Side-chain replacements in a minibinder against a SufBD core domain protein

The target is a bacterial SUF system FeS cluster assembly SufBD core domain-containing protein.

Target sequence: MNLHIGSRYSRFESLSRLIGEGGRSDLLAVAVAKKQQEFDARTLQDHVSPHTASDLLYKNALDDRARTIFGGLIRVEPHAHFTDAYQKVRNLLLSDDAEANSMPGLEILADNVRCTHGATSGQLDEDELFYLRTRGIPVSVAQRLIVTGFLDEVIQRLNHPAIGDHVHRLIEEKSAA

Starting binder sequence: MRVEKEIEGSKKKKERVKQLPVKLGDDDDDEYLVIIIRTTDDDDDDDKKEEIKIIKYKEKKKN

A model of the two together, with the target as the first chain:
């Protein structure tokens, strides 16, 4: 018997272990949350071998009363020297009631490590909306354009035109509804 | 949903894995689209290999 109270909850876990010298992991994500949806993302960037790189870019667009939770750990194990590890989470809040919570973590046990992490949340830019409206673009279309542009950076990081175009079209279709 | 990857490699054979989960909220469709691109670059032979996996996962709704 399942009892569901309140919002719909989804959890995504992504674990990358860089066990070979020269290996690279790019952890990208795009999410659009609406209604009372709650998306929970947990990630691990685990540098086991030296001379490895990982780069995380997660972007979430949150509307209505939606919530996101991001818990990400960058671990550089002993002797995993010369590691580059980056973690960036960006949230676009489309509603006053939307909420984004980010808990990045860092465990560095080796030398010569370049590591940064950060999470930002921002509301829709009223000046940007106004600018688009002066160009004759309705508010709903302007908002969709801003959301699509915000998320497009992640898609471009994939650097695969055919797949990127497909994902971009999916985002546009879901935003039009 | 859980995705685990071990990224291999050596001085001569470097591996890069790109992962893009896409989650687009909707009342009727609640699914993940996960794109995984693995490339291996072998310095000795100039051959690049690229493997692409696309996984669609739909969460079932409960009453």

All structures and binding effects described here come from computation rather than measurement.

1. The I7A variant is predicted to engage the target far less strongly than the starting design, which serves as the baseline until a variant improves on it. Binder I7, in the first strand, lies against target S16, L18, G23 and S25, while its backbone pairs with target R17, I19 and G20. Alanine probably leaves too little side chain to fill this site, although the variant has no reliable pose to confirm that.

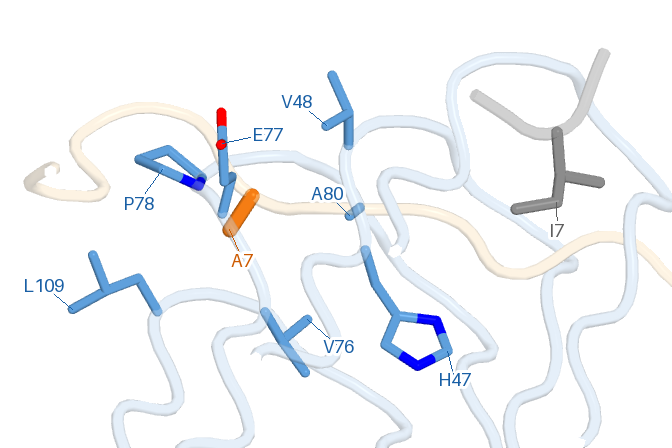
I7A overlaid on the baseline pose, with the old side chain gray, the new one orange and target residues, including H47, V76 and L109, blue. Here and below, any dashes link polar atoms that lie close in one sampled model; the text goes by what most predictions agree on, which may be fewer bonds.

2. Once G9K, E15W, L20F and K62Q are made, the predicted interaction is severely undermined. In the baseline, binder L20 rests on target L28, A29 and L158, and binder E15 pairs through its backbone with target R24. The loop residues G9 and K62 make little or no contact. Phenylalanine may crowd a site that suits leucine, but the variant cannot be placed with confidence and no single replacement can be blamed.

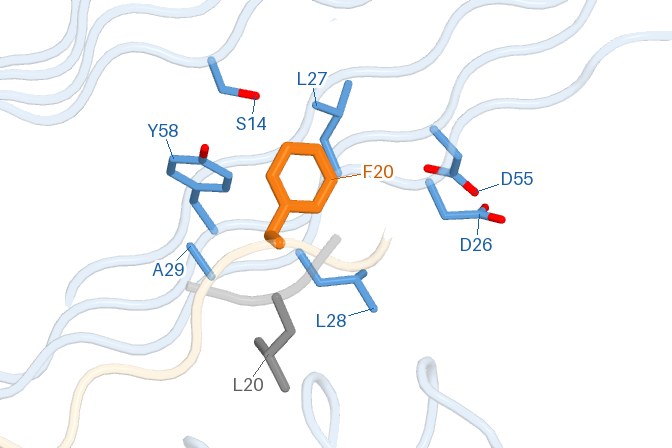
L20F overlaid on the baseline pose, with target residues including D26, L27, L28 and A29.

3. E4L, G9K, L24F and I52A: predicted binding deteriorates sharply versus the baseline. Binder L24 originally meets target V32, L170, I171 and K174, binder I52 covers target H160 and I163, and binder E4 leans on target L15. Enlarging one hydrophobic side chain while shrinking another could spoil the fit against the target's helices. The new pose is uncertain, however, and the lysine in the binder's loop could also matter.

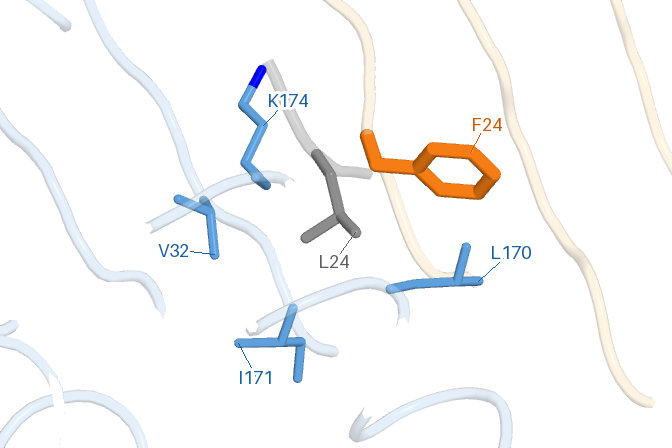
L24F with target V32, L170, I171 and K174.

4. The variant carrying E4L, I7L, K14L and K18Q is expected to engage the target much less strongly than the baseline does. Binder K14 only grazes target G22, but binder K18 lies against target D26 and L158 and hydrogen-bonds to the latter's backbone. Glutamine shortens that reach, and leucine at position 7 moves the branch point of a well-packed side chain. Either could be costly, though no dependable pose emerges.

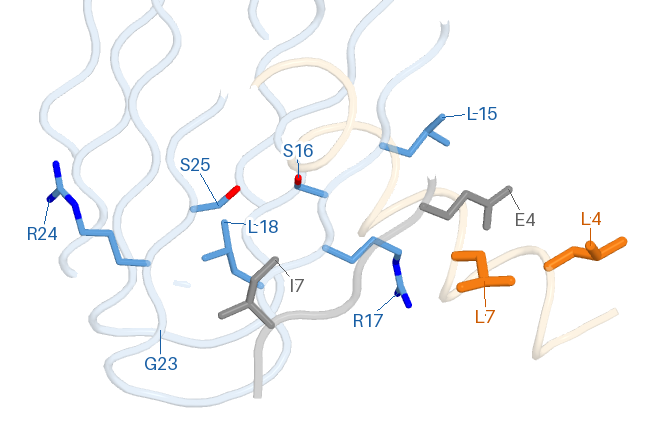
I7L and E4L overlaid on the baseline pose, with target residues including L15, S16, L18 and S25.

5. Once G9S is made, the modelled interaction is weakened. This loop glycine scarcely reaches target G20 and E21, whereas serine hydrogen-bonds to the backbone of target G23. In exchange, binder I7 loses its contact with target S16, and binder S10 loses its backbone bond to target E21. Glycine may allow a loop shape that serine disfavors, so a new hydrogen bond has to be weighed against what shifts around it.

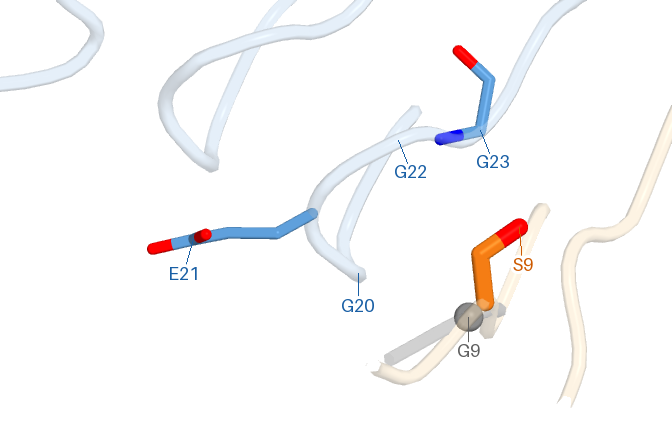
G9S with target G20, E21, G22 and G23.

6. E59I: computed binding falls steeply versus the baseline. Binder E59, in the fourth strand, hydrogen-bonds to target S10, which an isoleucine side chain cannot do. This suggests a preference for a polar residue, but the variant's placement is unreliable and that bond alone does not clearly explain so large a drop.

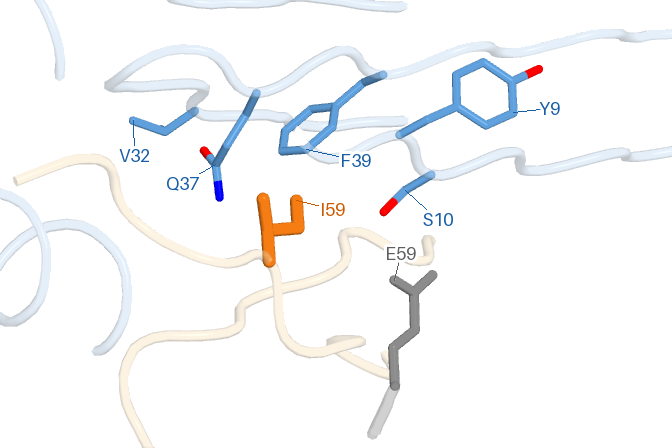
E59I overlaid on the baseline pose, with target residues including Y9, S10 and F39.

7. The variant with V3L, K18H, K61E and K62Q is predicted to engage the target far more weakly than the baseline does. Binder K61 sits near target R8, so glutamate could in principle turn repulsion into attraction. The same variant alters binder V3, which rests on target F12, and binder K18, which reaches target L158. With no trustworthy pose, the effect of the charge reversal cannot be separated from the rest.

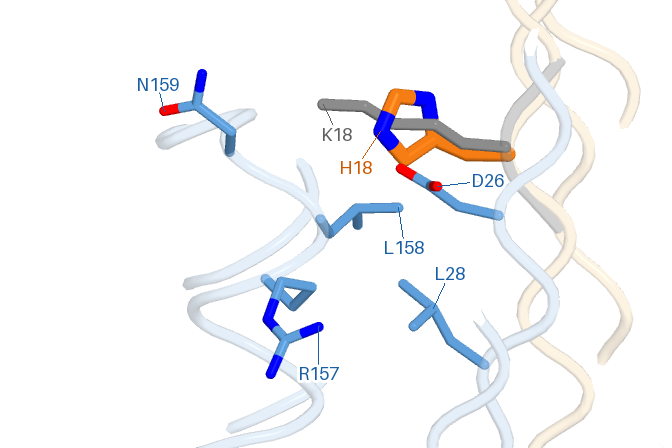
K18H with target D26, L28, R157, L158 and N159.

8. Once V3L, E6W, I7F and K14H are made, the predicted interaction is badly undermined. Binder E6 originally forms a salt bridge with target R17 and touches target I19. Tryptophan removes that charge, and phenylalanine next door puts a ring where isoleucine fitted. The added bulk may hinder pairing of the first strand, although the new contacts cannot be established.

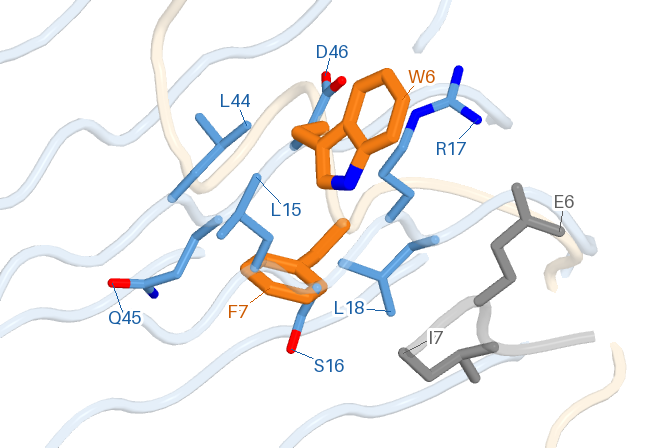
I7F and E6W overlaid on the baseline pose, with target residues including L15, S16, R17 and L18.

9. M1K, E8N, R16E and E59Q: modelled binding deteriorates greatly versus the baseline. Binder R16 lies beside the like-charged target R24 but also forms a salt bridge with target D26, so glutamate may simply exchange one repulsion for another. The other replacements alter residues that meet target F12 (binder M1), I19 (binder E8) and S10 (binder E59). The pose is too uncertain to show which matters most.

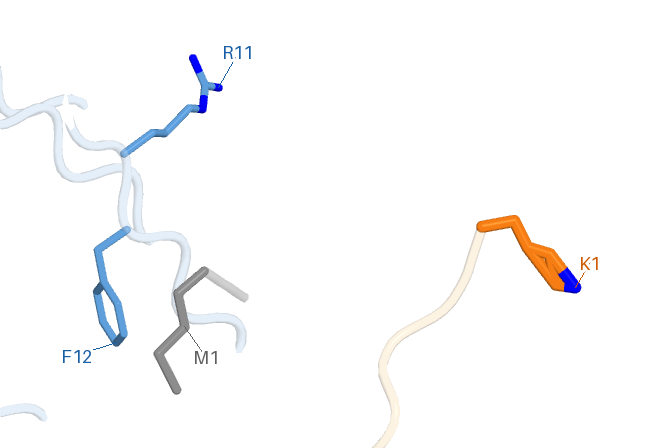
M1K overlaid on the baseline pose, with target R11 and F12.

10. The variant combining R2L, E15Q, V22L and I52R is computed to engage the target far less strongly than the baseline does. Leucine cannot keep the salt bridge between binder R2 and target E13. Binder V22, against target V167, becomes larger, and binder I52, against target H160 and I163, becomes charged. Each is a plausible penalty, but the variant has no settled pose in which to check them.

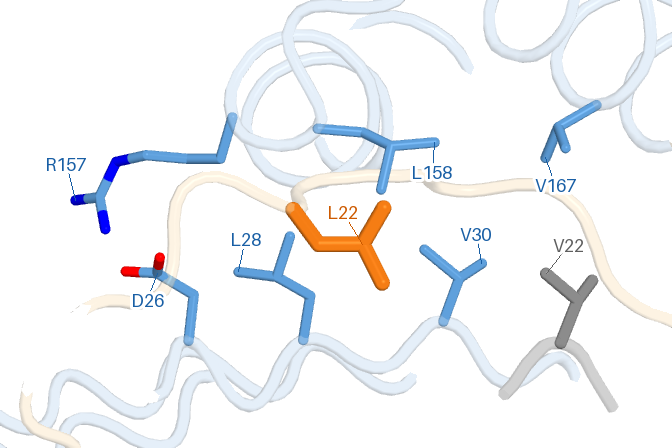
V22L overlaid on the baseline pose, with target residues including L28, V30, L158 and V167.

11. Once E15Y is made, the expected interaction is greatly weakened, and the binder can no longer be placed reliably. Binder E15, in the second strand, meets target R24 only through backbone hydrogen bonding, which tyrosine could in principle retain. The contacts therefore do not explain this result.

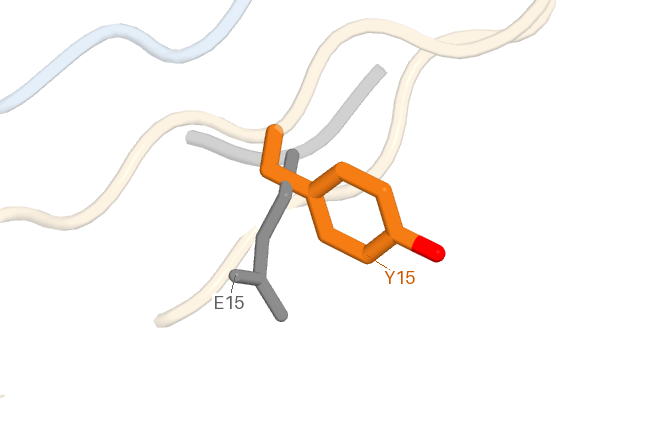
E15Y, with no target residue close enough to be drawn.

12. I7W: predicted binding drops sharply versus the baseline. The large indole ring probably does not fit where isoleucine lies among target S16, L18, G23 and S25, though no dependable pose shows this. Since alanine also fares poorly on its own, the site appears to select for size and shape as well as hydrophobicity.

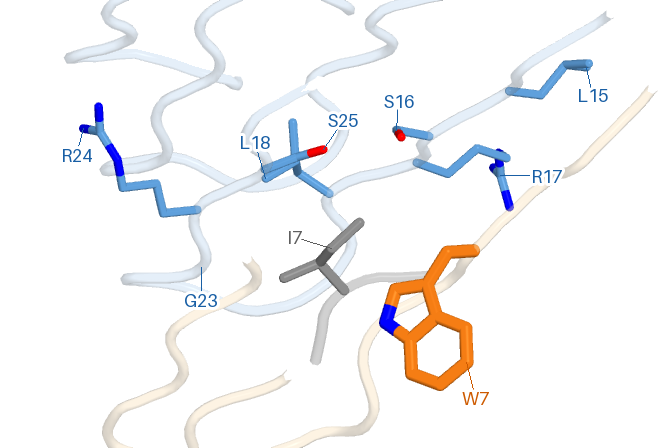
I7W overlaid on the baseline pose, with target residues including S16, L18, G23 and S25.

13. The Q19H variant is predicted to engage the target much more weakly than the baseline does. Binder Q19, midway along the second strand, pairs through its backbone with target D26 and L28 and hydrogen-bonds to target S14. A rigid imidazole ring may be harder to accommodate here than flexible glutamine, but the variant's own contacts remain unresolved.

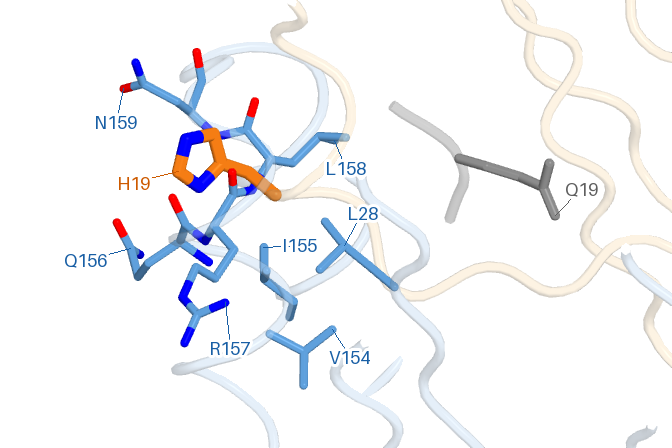
Q19H overlaid on the baseline pose, with target residues including L28, V154, R157 and L158.

14. Once R2H, G9K, K11N and R16Y are made, the computed interaction is severely undermined. The variant gives up the arginines that form salt bridges with target E13 and D26, shortens binder K11 beside target E21 and replaces the loop glycine. Lost charge pairing is a reasonable suspect, though an unconfirmed one without a reliable pose. The starting design remains the baseline.

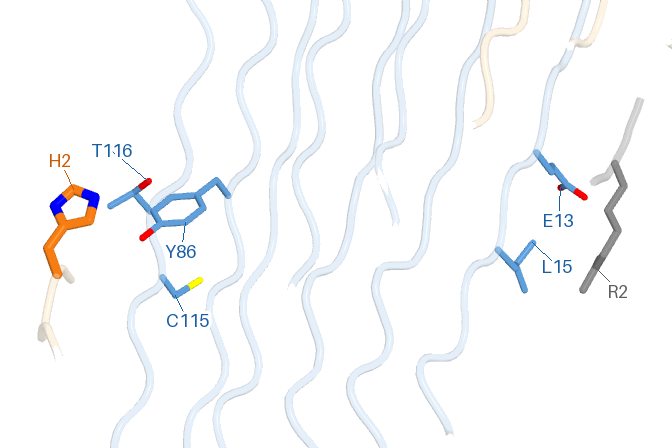
R2H overlaid on the baseline pose, with target residues including E13 and L15.

15. K5Q, Q19A, K23I and K61Y: predicted binding improves over the baseline. Binder positions 5, 19 and 23 keep their backbone pairing. Binder I23 retains contact with target A31 and F39 and adds target F12, a hydrophobic patch suited to a strand-favoring, nonpolar side chain. Binder Y61 only brushes target R8, Y9 and S10, but it removes a positive charge from beside that arginine. Elsewhere, binder Y32 gains a hydrogen bond to target S10 and binder I35 reaches target L158, while binder S10 loses its backbone bond to target E21. Binder A19 gives up the bond to target S14, which suggests that histidine's difficulty here is one of shape. The credit cannot be divided, and all four replacements enter the baseline.

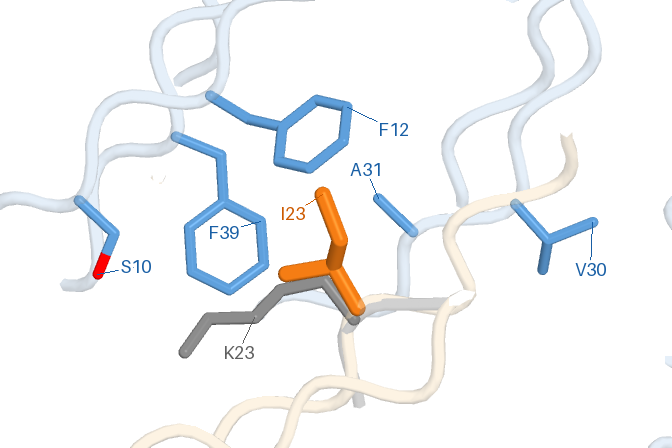
K23I with target S10, F12, V30, A31 and F39.

16. The P21A variant is predicted to engage the target more strongly than this new baseline does. Binder P21 lies against target F12 and A29 and pairs with the backbone of target V30, but proline has no amide hydrogen to donate. Alanine supplies one, and a backbone bond to target L28 appears, while the A29 contact is lost. Binder D30 also gains contact with target F39. More complete strand pairing is the likely benefit, and P21A is carried forward.

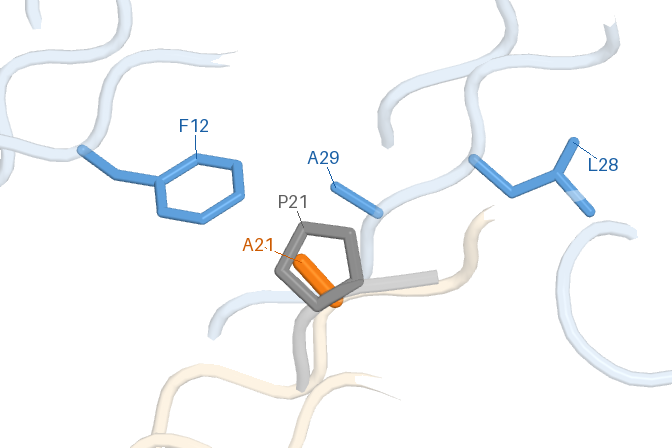
P21A with target F12, L28 and A29.

17. Once D30T is made, the modelled interaction is strengthened. Binder D30, in the third strand, forms a salt bridge with target R8, hydrogen-bonds to target S10 and touches target F39. Threonine hydrogen-bonds to both R8 and S10 and rests against S10 and F39. Binder E59 regains its bond to target S10, while the backbones of binder D26, D27 and D29 lose theirs to target R8. A hydroxyl paired with a methyl group may suit this partly polar, partly aromatic site better than a carboxylate does. D30T joins the baseline.

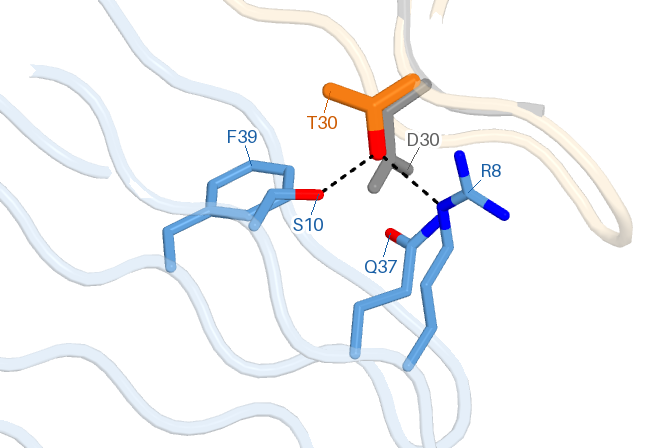
D30T with target R8, S10, Q37 and F39.

18. I7E: computed binding deteriorates versus the baseline. Glutamate keeps the backbone pairing and the contact with target L18, and adds a hydrogen bond to target S16, but it no longer lies against target G23 and S25. Binder E4 also loses contact with target L15, and binder D26 loses its salt bridge to target K174. The polar bond apparently does not repay the loss of isoleucine's fit, so I7 stays.

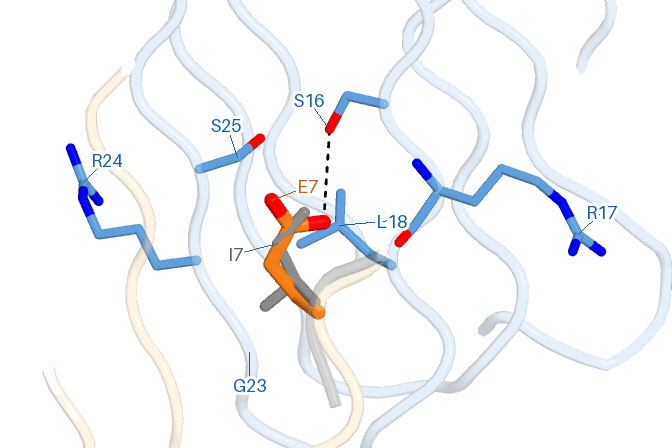
I7E with target S16, R17, L18, G23, R24 and S25.

The best design overall is variant 17, which carries K5Q, Q19A, P21A, K23I, D30T and K61Y. It is predicted to bind far better than the starting design, and its interface is modelled with confidence.

Final binder sequence: MRVEQEIEGSKKKKERVKALAVILGDDDDTEYLVIIIRTTDDDDDDDKKEEIKIIKYKEKYKN

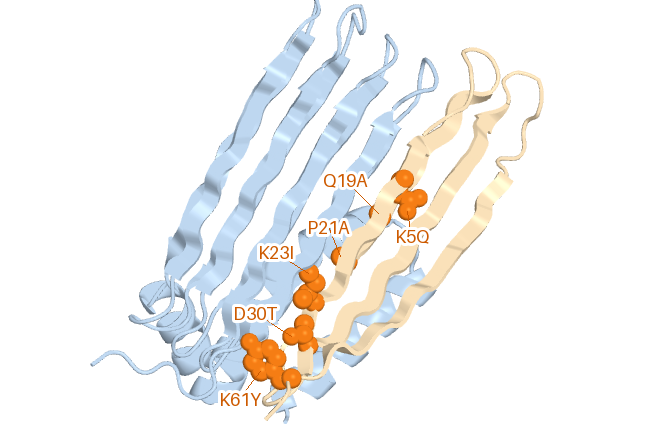
The whole final complex, with the target pale blue, the binder pale orange and the side chains that differ from the start as orange spheres.

The predictions favor a binder that pairs backbone to backbone with the target's strands: binder positions 1 to 7 run along target R11 to G20, and binder positions 15 to 25 along target R24 to V32. Alanine serves better than proline at position 21, probably because it can donate a backbone hydrogen bond. Nonpolar side chains support this pairing, with binder M1, V3, A21 and I23 around target F12, binder I7 against target L18, and binder L20, V22, L24, I35 and I37 on the helical surface that includes target L158, I163, V167 and L170.

Around this core, the favored design sets binder R2, E6, K11 and R16 against the opposite charges of target E13, R17, E21 and D26, and offers acidic residues to target K35 and K174. Near target R8 and S10, it uses the hydrogen-bonding binder residues T30, E59 and Y61. The single replacements argue against making binder I7 much smaller, much larger or charged, and against serine at 9, tyrosine at 15, histidine at 19 or isoleucine at 59. They also caution against gaining a side-chain hydrogen bond at the cost of existing packing or backbone pairing.